A proline stands out at this site on the Ras-binding domain (RBD) of mouse Regulator of G-protein signaling 14. It lies in a helix beside an exposed strand, with lysines and arginines nearby.

Target sequence: TFQLELVGLERVVRISAKPTKRLQEALQPILAKHGLSLDQVVLHRPGEKQPMDLENPVSSVASQTLVLDTP

Starting design, a 92-residue minibinder: GYEIEFDPNMRNETVYFVDADPSEIAEYLREMVRRGYSNPIVAGPYSSRREAERAAREIRRLARERYGVDIDAEIWRDPNNPNIYYLEIALR

Co-folded model of the target and the binder:
Amino acid sequence: TFQLELVGLERVVRISAKPTKRLQEALQPILAKHGLSLDQVVLHRPGEKQPMDLENPVSSVASQTLVLDTP
Amino acid sequence: GYEIEFDPNMRNETVYFVDADPSEIAEYLREMVRRGYSNPIVAGPYSSRREAERAAREIRRLARERYGVDIDAEIWRDPNNPNIYYLEIALR
Repeated sequence: TFQLELVGLERVVRISAKPTKRLQEALQPILAKHGLSLDQVVLHRPGEKQPMDLENPVSSVASQTLVLDTP
Repeated sequence: GYEIEFDPNMRNETVYFVDADPSEIAEYLREMVRRGYSNPIVAGPYSSRREAERAAREIRRLARERYGVDIDAEIWRDPNNPNIYYLEIALR
């Protein structure tokens, strides 16, 4: 489980996924809800500008808050 | 297993569940009611509308029969992946 800040919406949501799921899979439902695709967003840690590797598992970010940005 | 956590600062924010079983969602709904929360839930993905409908019926059945919890359920299709569906759940 991790939290996701949606830039531009000023909202934080919770995403619950199994620890071995990749971040790209865990993001799919919220992207779908907002009509977005993976190529329209960038995921990064708060205060960092480097994009995260979406192949990382959910376990690597458990209990953290990540930032989903639409450049 | 899924962690069952609630944030008092996010009482109205949607909680997203990726590949959760109906029983896992029903258990979360029980804890939501027990702790006084009402966050909407989005669950998925499902590989067809029929599979999403089956999941919705099972979740409603488990929540009602095991925990006395009633829900509203809505199914919608992924706008970017036409064979993928999601289930949106709210406490009644």

Every complex described here is predicted, and every effect on binding is calculated rather than measured.

That proline is target P29, and binder Y16, V18 and Y86 all rest against it. The backbones of Y16 and V18 pair with the target strand along R14 and S16, while binder W76 covers target A32 and K33. Binder E5, E13, D19 and E88 form salt bridges with target R14, R11, K21 and K33, respectively. Each design below mutates the reference, the best design so far.

## Design 1: positions 5, 16, 18 and 86

With E5D, Y16L, V18L and Y86R, the design falls far behind in the prediction and is discarded. No reliable complex emerges, so only the old contacts offer clues. Binder Y16 spans target V13, I15, P29, I30 and K33, a reach that leucine may not match. Y86R puts a positive charge where a ring covered the nonpolar P29 and A32 of the target. Either could contribute.

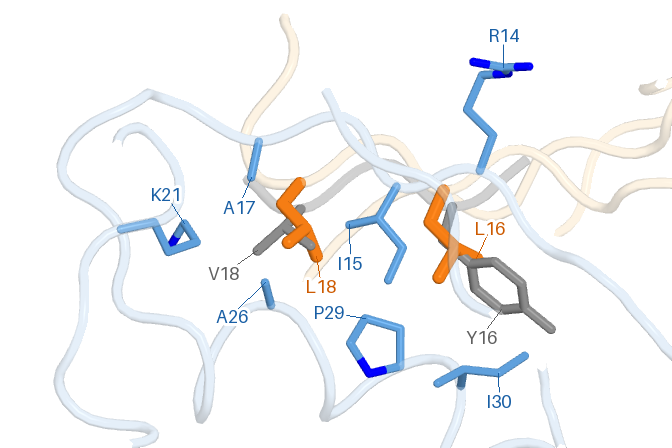
Y16L and V18L near target I15, A26 and P29, with old side chains gray, new ones orange and target residues blue. Each close-up shows one of several predicted models, with close polar atoms joined by dashes; some don't hold up in repeat predictions, and the text doesn't count them.

## Design 2: positions 13, 76 and 81

The combination of E13S, W76Y and N81D underperforms in silico, so the starting design remains the reference. Binder loop residue 13 trades its salt bridge with target R11 for a hydrogen bond to the V12 backbone. On the binder's third strand, Y76 only grazes the helix that tryptophan covered, and nearby D78 loses target A32. This thinner packing may explain the setback.

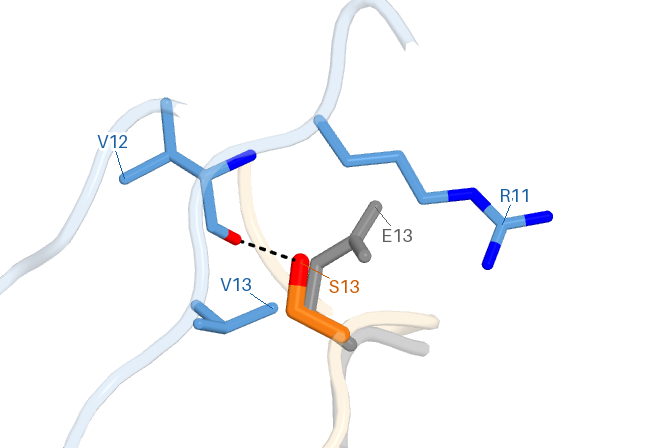
E13S beside target R11, V12 and V13.

## Design 3: positions 3, 9, 14 and 40

The loop mutations E3D, N9E, T14P and P40E are together favored by the calculation and enter the reference. None of the new residues makes a firm target contact. Binder I4 settles against target R14, while the E5 salt bridge to that arginine disappears. The contacts do not explain the gain, though proline may stiffen its loop and added negative charge may suit this basic site.

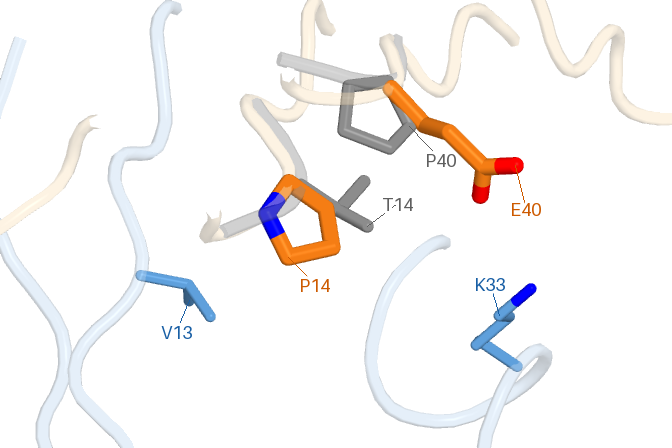
T14P and P40E with target V13 and K33.

## Design 4: positions 76, 85 and 87

W76F, Y85W and L87I leave the prediction essentially level, and the reference stays. Binder F76 covers target A32 and K33 as tryptophan does, suggesting that the smaller ring suffices. Positions 85 and 87, on the binder's fourth strand, have no lasting contact with the target before or after.

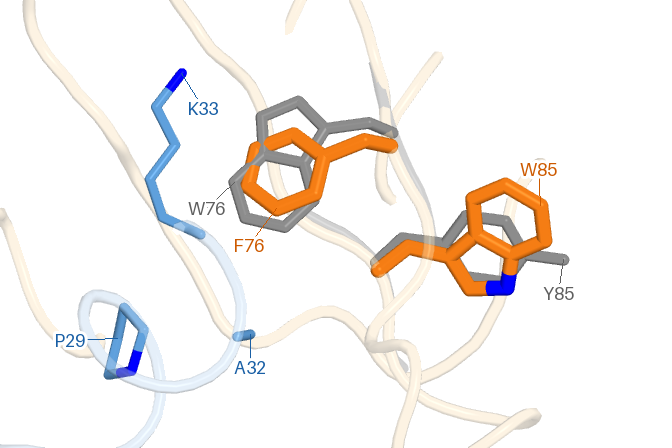
W76F and Y85W with target P29, A32 and K33.

## Design 5: positions 4, 5, 15 and 19

Introducing I4M, E5W, V15Y and D19W is predicted to weaken binding greatly, and none is kept. Binder W19 still leans on target K21 but cannot form the salt bridge, and W5 loses a backbone hydrogen bond to target R14. Binder M4 newly reaches target F2 and S63, and Y15 reaches S16. The added bulk apparently fails to repay the lost polar contacts.

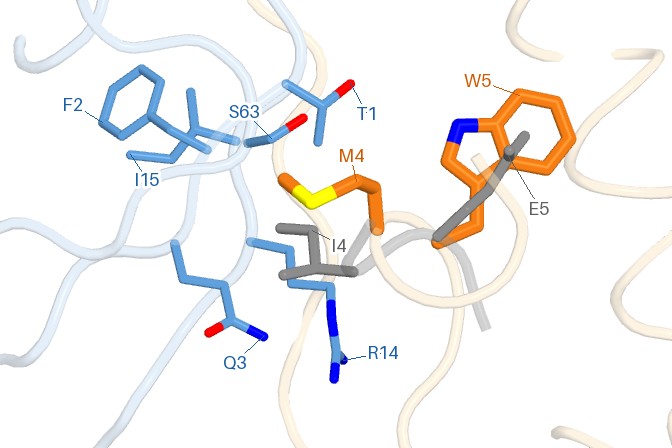
I4M and E5W near target T1, F2, R14 and S63.

## Design 6: positions 2, 76 and 90

The design carrying Y2L, W76F and A90H comes out ahead in the prediction and becomes the reference. Binder F76 retains the packing on target A32 and K33, while L2 and H90 make no stable contact. Target K33 also gains a salt bridge from binder E40 and packing from V42, which may account for the benefit. W76F was also part of the neutral design 4, so it cannot simply take the credit.

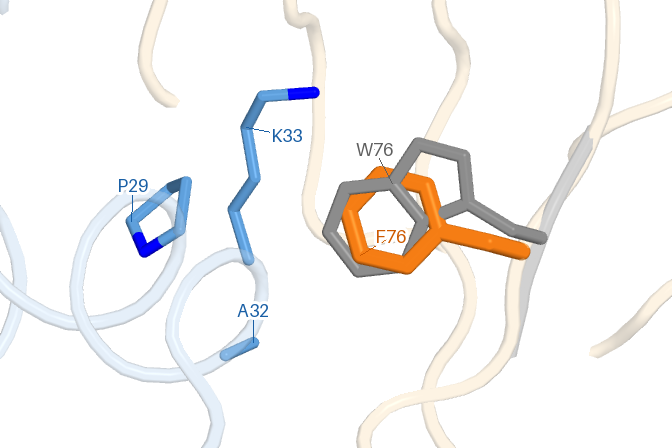
W76F beside target P29, A32 and K33.

## Design 7: positions 10, 16, 17 and 80

M10Y, Y16D, F17W and N80M are strongly disfavored by the calculation and are dropped. The binder cannot be placed with confidence. Y16D is a likely cause, since it puts a short, charged side chain into a largely hydrophobic patch, where shedding water is costly. N80M also removes the amide that bonds to the backbone of target L36.

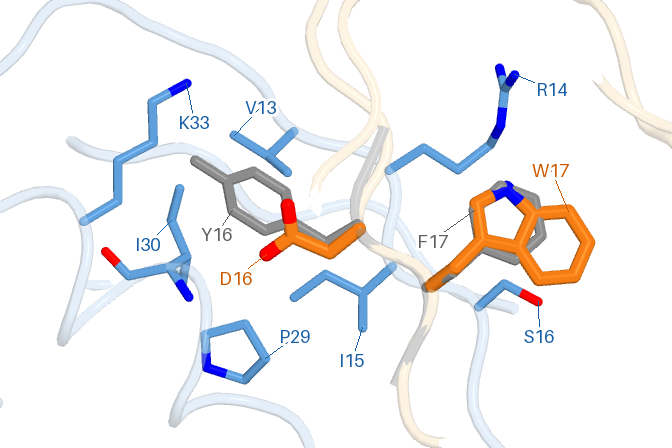
Y16D and F17W with target V13, I15, S16, P29 and I30.

## Design 8: positions 4, 18, 84 and 86

With I4G, V18K, I84V and Y86K, the binder underperforms severely in silico, leaving the reference unchanged. Again there is no dependable pose. In the reference, binder V18 fits against target A17, A26 and P29, and Y86 against Q28, P29 and A32. Long, charged lysines probably suit neither spot, particularly on an already basic surface.

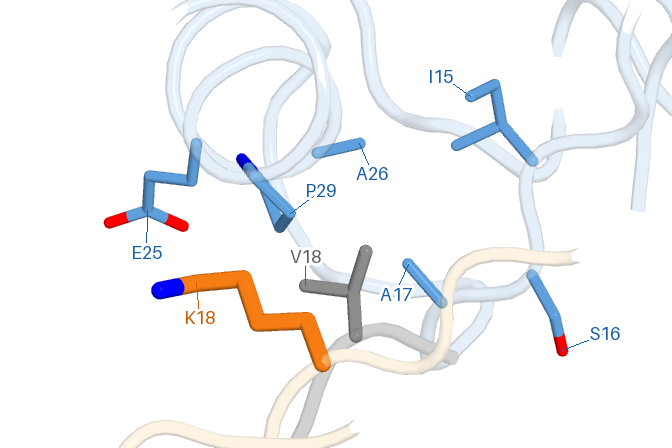
V18K near target A17, A26 and P29.

## Design 9: positions 13 and 18

Pairing E13S with V18T is predicted to strengthen binding, and both are carried forward. Threonine has valine's branched shape but offers a hydroxyl. Binder T18 preserves the strand pairing and the contact with target P29, and adds hydrogen bonds to the target's S16 backbone and, through its own backbone, to K21. Binder S13 gives up the R11 salt bridge for hydrogen bonds with target V12 and R14. These small polar residues plausibly secure both ends of the paired strand.

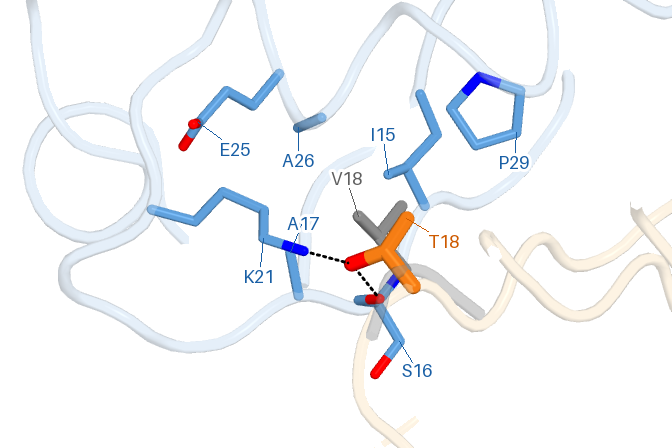
V18T among target S16, K21 and P29.

## Design 10: positions 16 and 76

Y16Q and F76V put the design far behind in the prediction, and neither is retained. Binder Q16 keeps the strand pairing and even bonds to the backbone of target A26 and I30, but it no longer packs against V13, I30 or K33. Binder V76 loses hold of target A32 and K33. New hydrogen bonds seem a poor substitute for aromatic coverage, although the two losses cannot be separated.

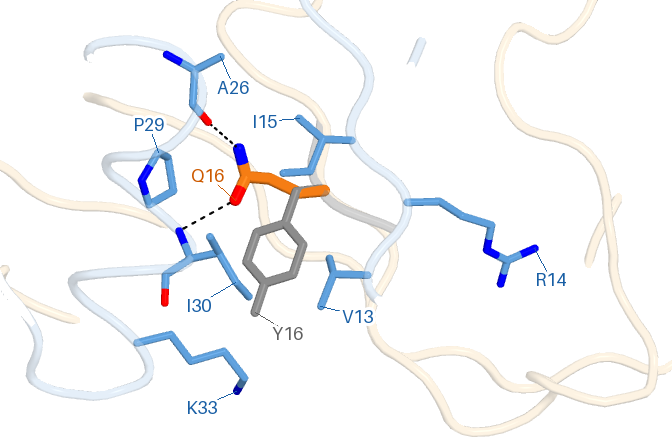
Y16Q with target V13, I15, A26, P29, I30 and K33.

## Design 11: positions 18, 28 and 73

For T18D, Y28F and A73V, the calculation predicts much weaker binding, so the reference holds. Binder D18 stays paired with the strand but loses threonine's extra hydrogen bonds to target S16 and K21. Its carboxylate now lies against the nonpolar A17, A26 and P29, probably at a cost. Binder F28 and V73 have no steady hold on the target, though they might affect the binder's fold.

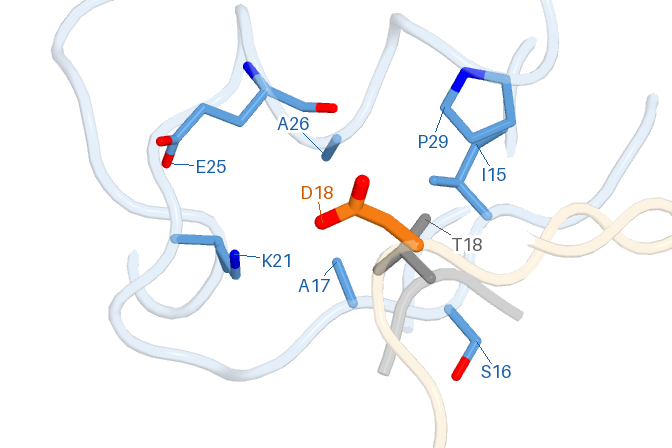
T18D near target S16, A17, A26 and P29.

## Design 12: positions 3, 14, 16 and 86

The set D3H, P14G, Y16T and Y86Q is heavily disfavored by the calculation and is set aside. No trustworthy complex is available to inspect. Both binder tyrosines that lay on target P29 are gone, and flexible glycine replaces a proline whose backbone paired with target R14. Lost packing and a looser loop are both plausible causes.

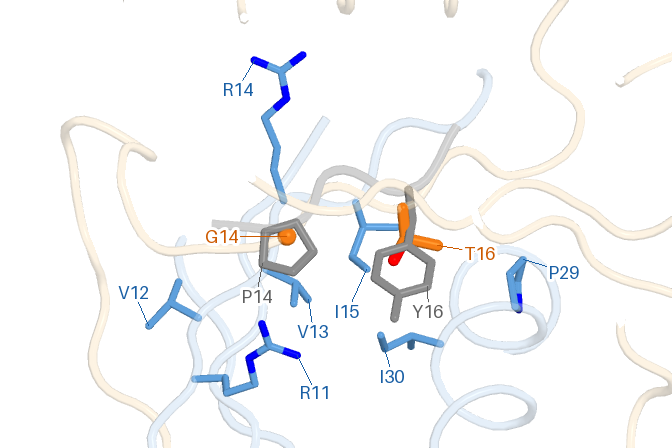
Y16T and P14G with target R11, V13, R14 and P29.

## Design 13: positions 13, 18, 62 and 76

S13E, T18V and F76W restore starting residues, alongside L62R; this design underperforms in silico and is not adopted. The salt bridge to target R11 returns, but the hydrogen bonds gained by binder S13 and T18 vanish, and Y16 slips off target K33. Binder R62, in the second helix, makes no persistent contact. The result agrees with design 9 without isolating any one mutation.

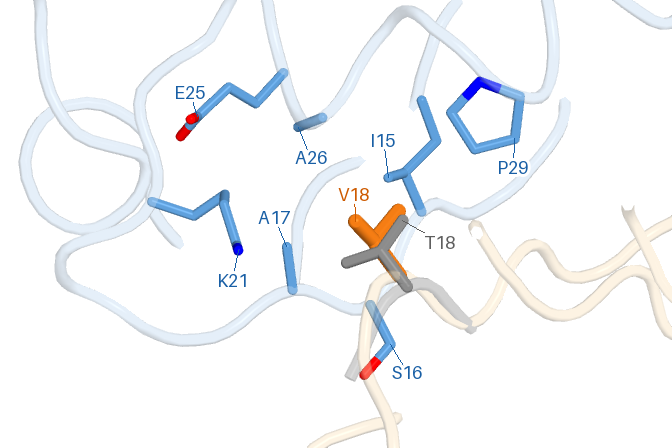
T18V beside target S16, A17, K21 and P29.

## Design 14: positions 18, 19, 44 and 86

T18I, D19Q, G44I and Y86V come out far behind in the prediction and are not kept. The binding pose is uncertain, so the reasons are tentative. Isoleucine adds bulk and lacks the hydroxyl that bonded to target S16, glutamine cannot form a salt bridge with target K21, and valine offers less surface than tyrosine to target P29 and A32.

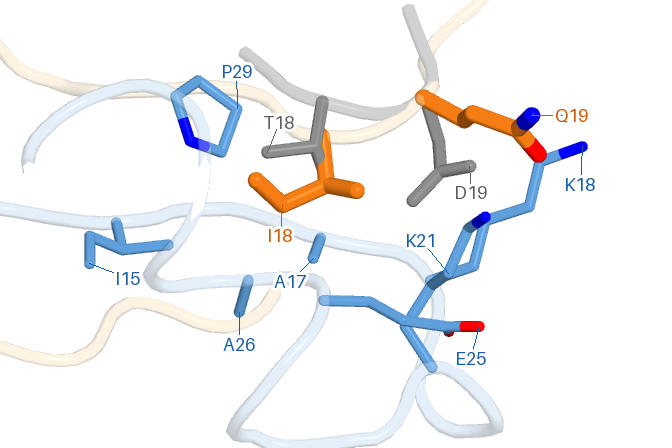
T18I and D19Q near target K18, K21, A26 and P29.

## What the predictions favor

The best overall is design 9, which far outperforms the start in silico and has a confidently predicted interface. It carries Y2L, E3D, N9E, E13S, T14P, V18T, P40E, W76F and A90H.

Final sequence: GLDIEFDPEMRNSPVYFTDADPSEIAEYLREMVRRGYSNEIVAGPYSSRREAERAAREIRRLARERYGVDIDAEIFRDPNNPNIYYLEIHLR

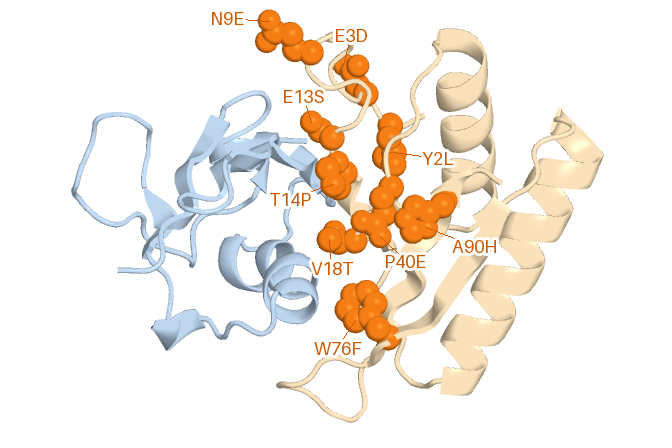
The final complex, with the target pale blue, the binder pale orange and side chains that differ from the start as orange spheres.

The predictions favor a binder strand that pairs with target R14 and S16 while aromatic rings cover the neighboring helix. That means tyrosines at binder positions 16 and 86 around target P29, and phenylalanine or tryptophan at 76 over target A32 and K33. Flanking the binder strand, serine at 13 and threonine at 18 are preferred as a pair. Acidic residues at binder 19, 40 and 88 complement target K21 and K33.

Because the mutations come in groups, the warnings are inferences. The calculation disfavors designs that remove the rings at 16, 76 or 86, put a larger or charged side chain at 18, or give up the acid at 19.